The binder covers a surface of helices and neighbouring loops, with both aromatic and charged side chains, on a DUF59 domain-containing protein from Micrococcales. It is a 63-residue minibinder that meets this target with two helices.

Target sequence: MTPPRTTAEPAGDERMRQLQAARDALSYVFDPELEVDLVNLGLVYGIEHDADGTIVLTLTLTTPECPLTHRIEQDIDFHLKHVVPAYRISWVWIPRWHEGLITEEGRDMLLTAGYRVSVRKFGL

Starting binder: DEELIKLLLKEVKILRAIIKILQKLAEEAGDKEVADIYYAMIKELYKEIKAIVKEIRKLRESQ

Here is the predicted structure of the unmutated complex.
Amino acid sequence: MTPPRTTAEPAGDERMRQLQAARDALSYVFDPELEVDLVNLGLVYGIEHDADGTIVLTLTLTTPECPLTHRIEQDIDFHLKHVVPAYRISWVWIPRWHEGLITEEGRDMLLTAGYRVSVRKFGL
Amino acid sequence: DEELIKLLLKEVKILRAIIKILQKLAEEAGDKEVADIYYAMIKELYKEIKAIVKEIRKLRESQ
Repeated sequence: MTPPRTTAEPAGDERMRQLQAARDALSYVFDPELEVDLVNLGLVYGIEHDADGTIVLTLTLTTPECPLTHRIEQDIDFHLKHVVPAYRISWVWIPRWHEGLITEEGRDMLLTAGYRVSVRKFGL
Repeated sequence: DEELIKLLLKEVKILRAIIKILQKLAEEAGDKEVADIYYAMIKELYKEIKAIVKEIRKLRESQ
């Protein structure tokens, strides 16, 4: 029987720190074809704890048939395995990813790689 | 500033080529500790690319 933890850590602060650390780690995991990180490509739909405290990474891909998913998962493991105590990946395809989710930094990075990014404008 | 931007774009291209090589080496590594070293190198090169991209944007905005 483990005694109550003496680091009566404010669960809210530690949980928020873990979410921020996970997001920061994902900013160094990138799509190997586009050479831009998952955060800047808009591929991270959410990061949150589930009921047991496991961090759930809700991720999508630019195409559902991406053959490099295993490489992305390996990169995620490298960056998160010592940053958070537990995580899992929830791959989702709805809502479908589109170029409008790419951040301004992501667009700059794609342009330096020679990719053209177009974002359709709609009125105010 | 256009000559500097061209040099910075060449540097980004070189860094991306190095990252591709390191990704291949990490994939082919039979030892996770060796693969982790390559991933750490990739992370540092990616930080450099991000910094260069910001510099290019600043130079283009100053024109």

Every structure and change in binding here is computed, not measured. Each mutant is compared with the working design, the best so far. Residues belong to the binder unless assigned to the target.

Q: Does p.Tyr46Gln make the binder stick better?

A: No, predicted binding is worse. On helix 2, Tyr46 packs against target Tyr28, Val36, Asp37 and Met109 and hydrogen-bonds to Asp37. The smaller glutamine touches only target Tyr28 and Phe30, probably too little to compensate.

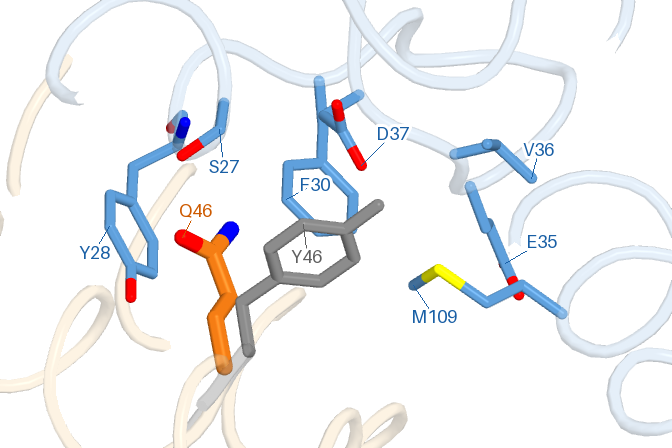
p.Tyr46Gln near target Tyr28, Phe30 and Asp37, with the old side chain gray, the new one orange and target residues blue. Each close-up shows one of several predicted models, with close polar atoms joined by dashes; a bond that most other predictions lack is treated as absent in the text.

Q: Does combining p.Lys20Arg and p.Lys43Tyr reduce affinity?

A: No, predicted affinity increases. On helix 1, Arg20 keeps the salt bridge to target Glu35. On helix 2, Tyr43 packs against target His79 as well as Tyr28, plausibly suiting these ring-shaped neighbours. Both mutations enter the working design.

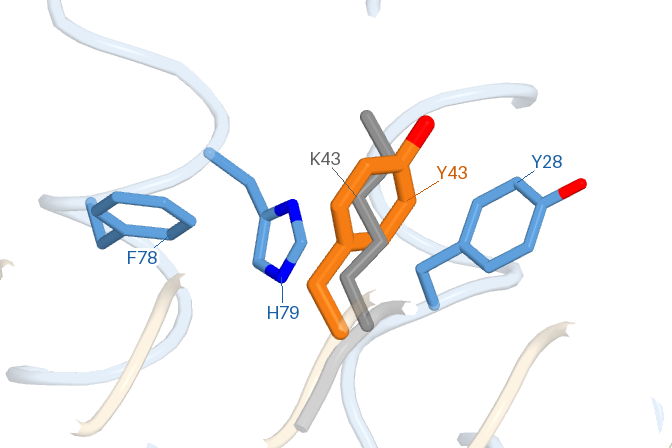
p.Lys43Tyr with target Tyr28, Phe78 and His79.

Q: Would switching to p.Lys24Asp improve our hit?

A: Yes, a predicted improvement. Lys24, on helix 1, has no stable target contact, whereas aspartate forms a salt bridge with target Arg71. That complementary charge likely explains the gain, and Asp24 is carried forward.

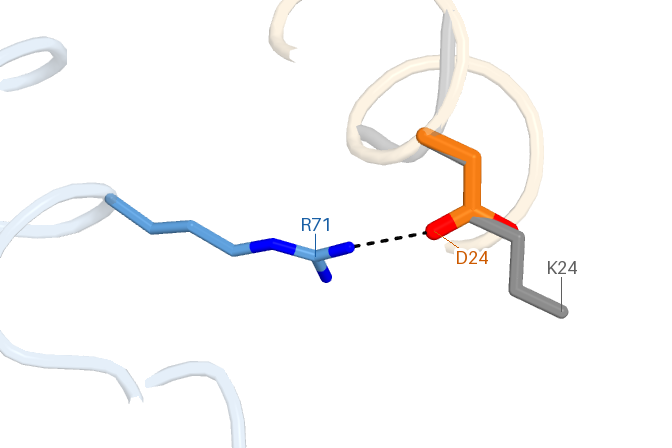
p.Lys24Asp with target Arg71.

Q: Does p.Lys50Glu leave affinity intact?

A: No, predicted affinity drops sharply. Lys50, on helix 2, pairs with target Asp37, hydrogen-bonds to the target's Ser27 backbone and rests against its Tyr28 and Met109. The mutant cannot be placed reliably, possibly because glutamate repels that aspartate.

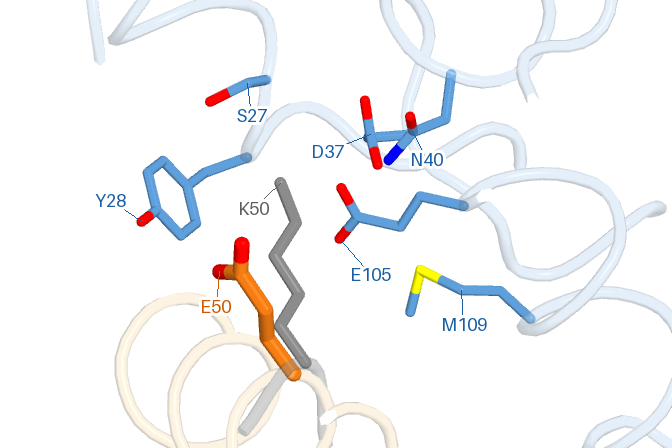
p.Lys50Glu overlaid on the earlier design's pose, near target Ser27 and Asp37.

Q: Is binding diminished with p.Val53Arg?

A: Yes, greatly, in the prediction. Val53, on helix 2, nestles against target Asp108, Met109 and Thr112. With arginine, no dependable binding arrangement emerges; a long, charged side chain may not fit there.

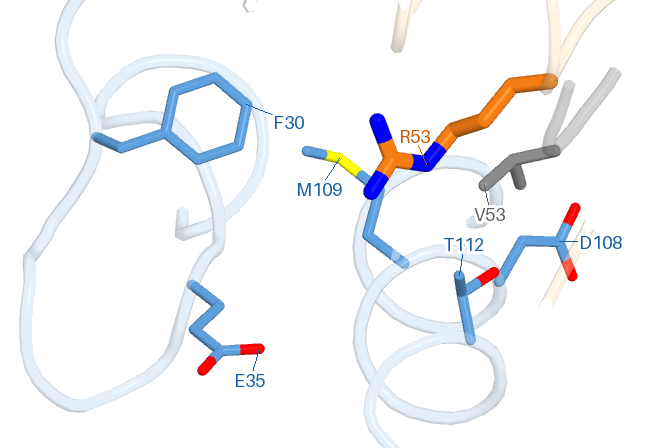
p.Val53Arg with target Asp108, Met109 and Thr112.

Q: What happens to affinity with p.Tyr46Gln and p.Lys54Arg together?

A: Predicted affinity holds steady. Gln46 retains only the contact with target Phe30. On helix 2, Arg54 forms a salt bridge with target Glu105, which lysine only grazes. Gain and loss may cancel, and neither mutation is kept.

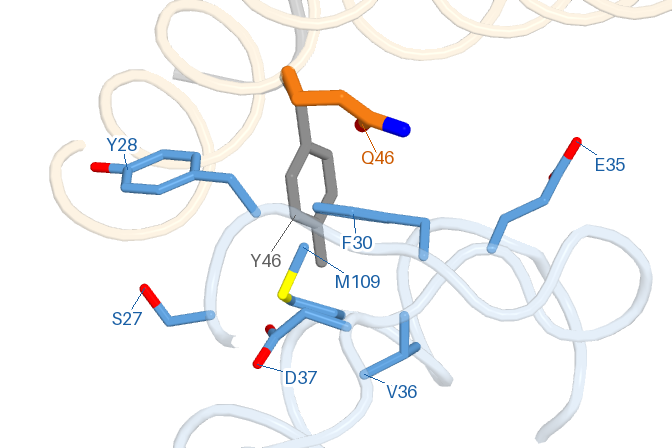
p.Tyr46Gln with target Tyr28, Phe30 and Asp37.

Q: Does p.Leu9Glu tighten the binder's grip?

A: No, predicted binding stays roughly where it was. Leu9, on helix 1, leans on target Thr112, while glutamate finds no lasting partner. That hydrophobic contact appears dispensable.

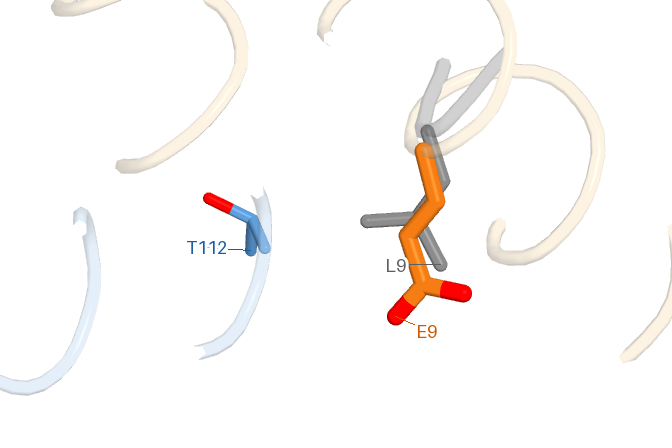
p.Leu9Glu with target Thr112.

Q: Does p.Ile18Glu reduce affinity?

A: No, predicted affinity seems steady. Neither side chain at this helix 1 position holds a target contact, which probably explains why the added charge is tolerated.

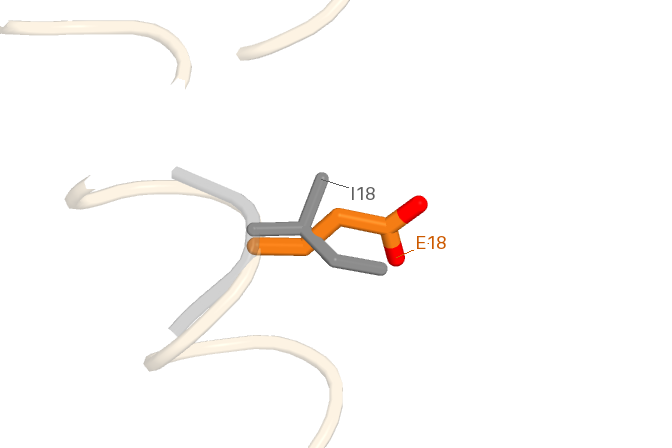
p.Ile18Glu, with no target residue near enough to draw.

Q: Would swapping in p.Tyr39Arg improve our hit?

A: No, it is predicted to be a lateral change. On helix 2, both side chains hydrogen-bond to target Gln74 and lie against target Phe78. Arginine trades some packing for a salt bridge with target Asp75, apparently an even exchange.

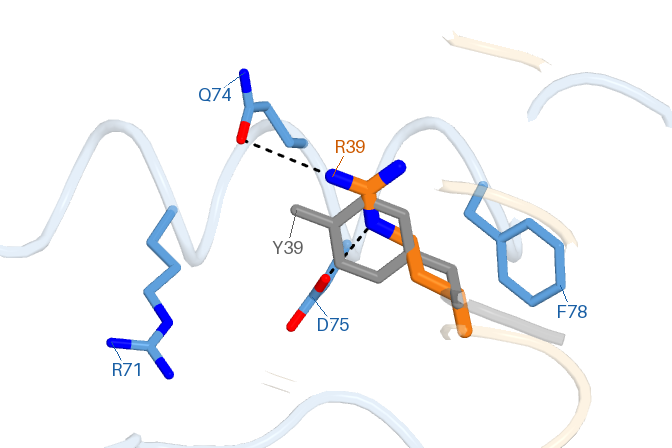
p.Tyr39Arg with target Gln74, Asp75 and Phe78.

Q: Do p.Lys47Tyr and p.Arg57His leave affinity intact?

A: No, predicted affinity drops steeply. On helix 2, Tyr47 preserves the packing against target Tyr28. Shorter, largely neutral His57 loses arginine's salt bridges to target Glu104 and Asp108. That is the likelier cause, though neither mutation is tested alone.

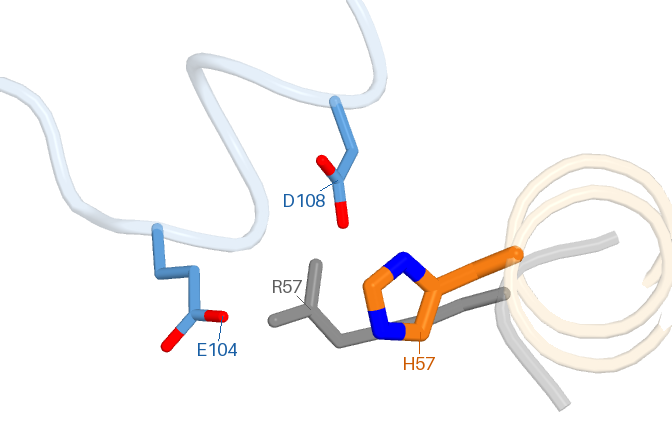
p.Arg57His with target Glu104 and Asp108.

Q: Is binding diminished by p.Tyr46Arg with p.Lys54Arg?

A: No, predicted binding is enhanced. Arg46 gives up tyrosine's hydrogen bonds to target Asp37 but keeps touching target Phe30, bonds to the target's Tyr28 backbone and pairs with its Asp75. Arg54 again reaches target Glu105. This mutant differs from the Gln46/Arg54 mutant only at position 46, so arginine outperforms glutamine there. Both arginines join the working design.

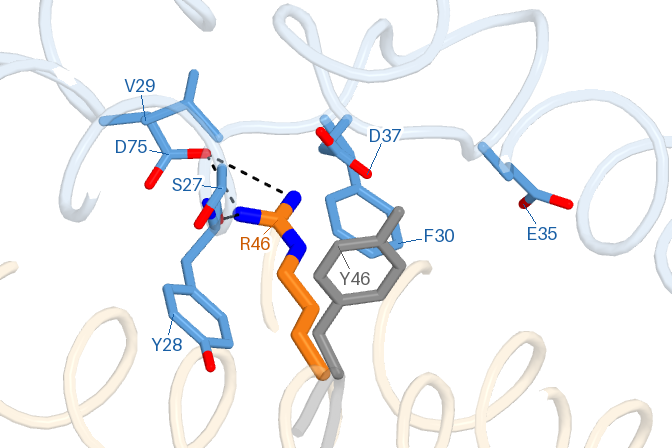
p.Tyr46Arg with target Tyr28, Phe30, Asp37 and Asp75.

Q: What happens to affinity with p.Lys32Gly and p.Arg46Gln?

A: Predicted affinity falls. Glycine removes a salt bridge from helix 2 to target Asp77. Gln46 still touches target Phe30 but loses the links to target Tyr28 and Asp75. This fits glutamine's earlier showing, though glycine may also loosen the helix.

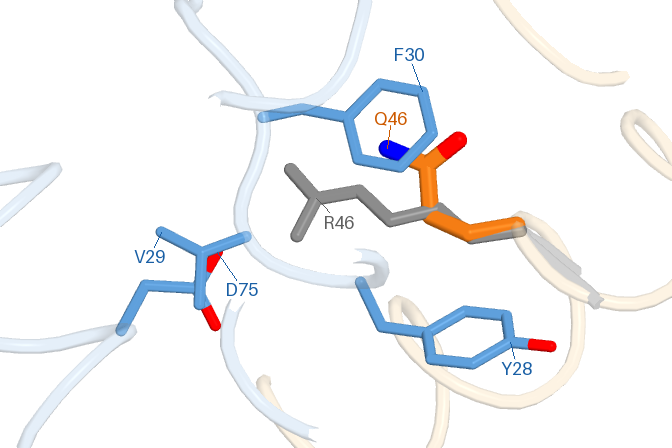
p.Arg46Gln with target Tyr28, Phe30 and Asp75.

Q: Do p.Asp36Ser and p.Arg54Tyr make the binder stick better?

A: No, predicted binding is much worse. Asp36, on helix 2, pairs with target Lys81 and packs against target Phe78; serine merely brushes that ring. Tyr54 loses target Glu105, which Lys50 picks up, and Lys32 parts from target Asp77. The lost charge pairs may share the blame.

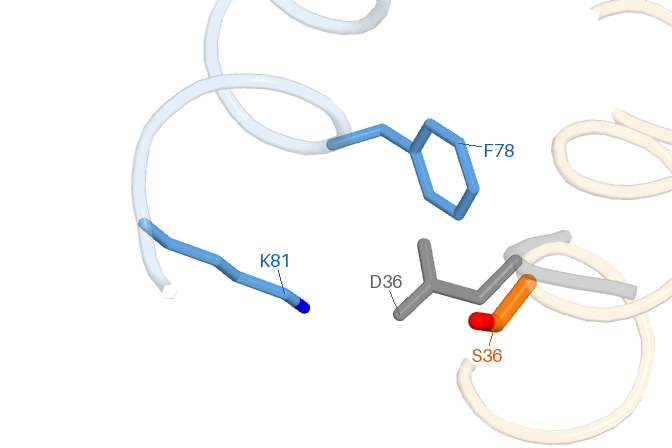
p.Asp36Ser with target Phe78 and Lys81.

Q: Do p.Asp36Val and p.Arg54Lys reduce affinity?

A: Yes, predicted affinity decreases markedly. Valine cannot pair with target Lys81 and hardly reaches target Phe78. Lys54 remains positive yet fails to hold target Glu105, suggesting that arginine's reach matters for this contact. Both positions change again, so their effects cannot be separated.

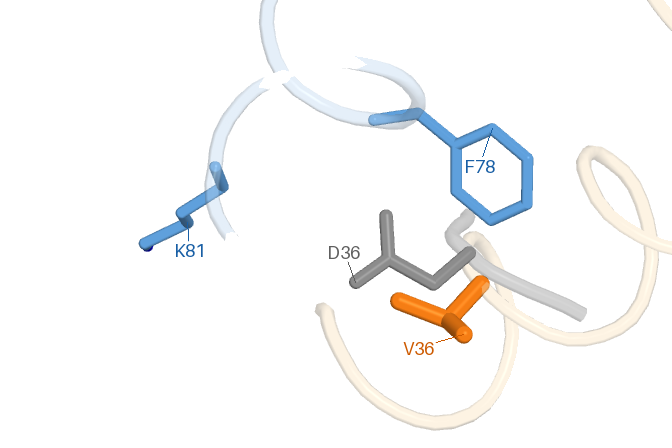
p.Asp36Val with target Phe78 and Lys81.

Q: Would adopting p.Gln23Arg and p.Lys47Arg improve our hit?

A: No, a predicted setback. On helix 1, Gln23 only skims target Arg71 and Asp75. Arg23 pairs with that aspartate but presses against that arginine, so repulsion may outweigh the gain. Arg47 touches target Tyr28 as lysine does, though its effect is not isolated.

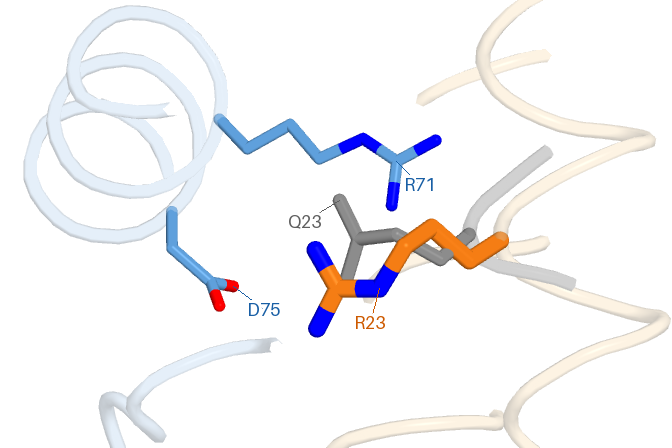
p.Gln23Arg with target Arg71 and Asp75.

Q: Do p.Arg16Met and p.Tyr39Ile leave affinity intact?

A: No, predicted affinity plunges. Arg16, on helix 1, hydrogen-bonds to the target backbone at Glu35, Met109 and Thr112, and Tyr39 bonds to target Gln74. Neither hydrophobic replacement can donate such bonds, which may be why the mutant has no trustworthy placement.

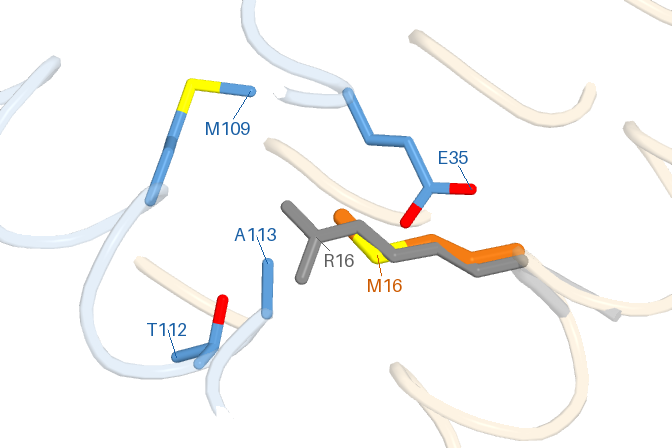
p.Arg16Met overlaid on the earlier design's pose, near target Glu35, Met109 and Thr112.

Q: Is binding diminished by p.Lys47Arg with p.Lys50Glu?

A: Yes, predicted binding is severely diminished. Arg47 keeps a positive charge, but Glu50 reverses the one facing target Asp37, and the complex is again uncertain. Since p.Lys50Glu alone behaves similarly, it is the probable cause.

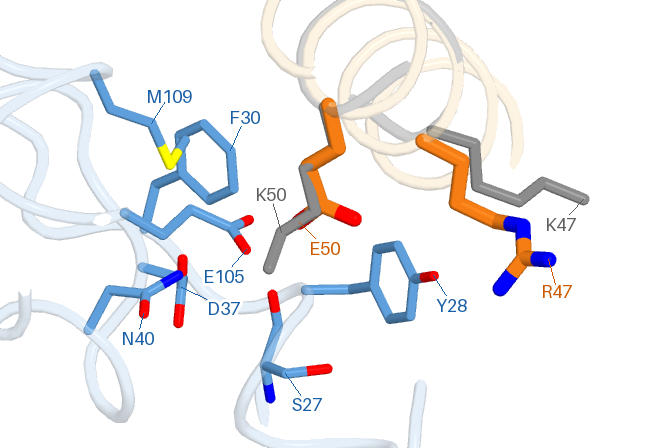
p.Lys50Glu and p.Lys47Arg overlaid on the earlier design's pose, near target Tyr28 and Asp37.

Q: What happens to affinity with p.Lys32Glu and p.Tyr43Lys?

A: Predicted affinity falls a long way. Lys32 pairs with target Asp77 while sitting near like-charged target Lys81; glutamate reverses both relationships. Lys43 keeps target His79 but loses target Tyr28, and Ala40 slips off target Phe78, so reduced packing may be responsible.

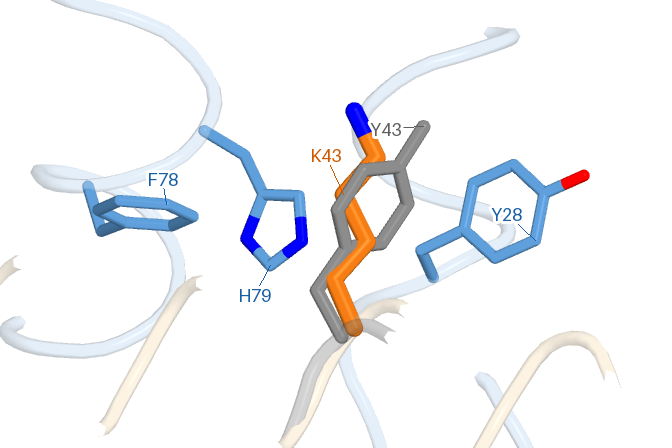
p.Tyr43Lys with target Tyr28, Phe78 and His79.

Q: Does p.Lys32Glu alone make the binder stick better?

A: No, predicted binding barely moves. Glu32 pairs with target Lys81 and sits near target Asp77, so either charge meets one attraction and one repulsion. This points to the loss of Tyr43 as the cause of the preceding drop.

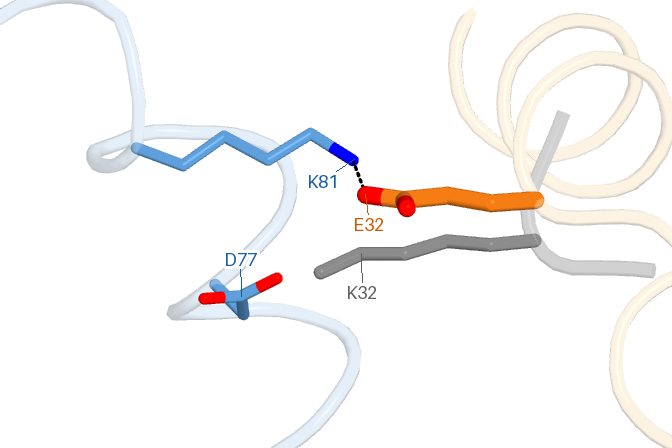
p.Lys32Glu with target Asp77 and Lys81.

The best design overall carries p.Lys20Arg, p.Lys24Asp, p.Lys43Tyr, p.Tyr46Arg and p.Lys54Arg. It is predicted to bind far better than the starting binder, with a confidently modelled interface.

Final binder: DEELIKLLLKEVKILRAIIRILQDLAEEAGDKEVADIYYAMIYELRKEIKAIVREIRKLRESQ

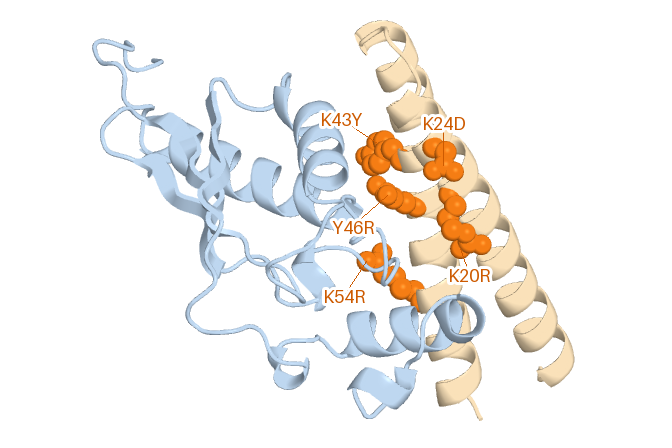
The final complex, with the target pale blue, the binder pale orange and side chains that differ from the start as orange spheres.

For this target, the predictions favor matched charges around close packing. The clearest preferences are Lys50 facing target Asp37, compact Val53 against target Met109 and Thr112, aromatic Tyr43 against target Tyr28 and His79, and acidic Asp24 beside target Arg71. At position 46 they favor a long side chain that packs and hydrogen-bonds, with arginine reaching target Asp75.

Paired mutations suggest, less firmly, keeping Arg16 for its bonds to the target backbone, Asp36 for target Lys81, and Arg54 and Arg57 for the target's acidic Glu104, Glu105 and Asp108. Position 39 accepts tyrosine or arginine, while 9, 18 and 32 tolerate glutamate. The predictions argue against glutamate at 50, arginine at 53, lysine at 43, glutamine at 46 and, tentatively, a positive charge crowding target Arg71.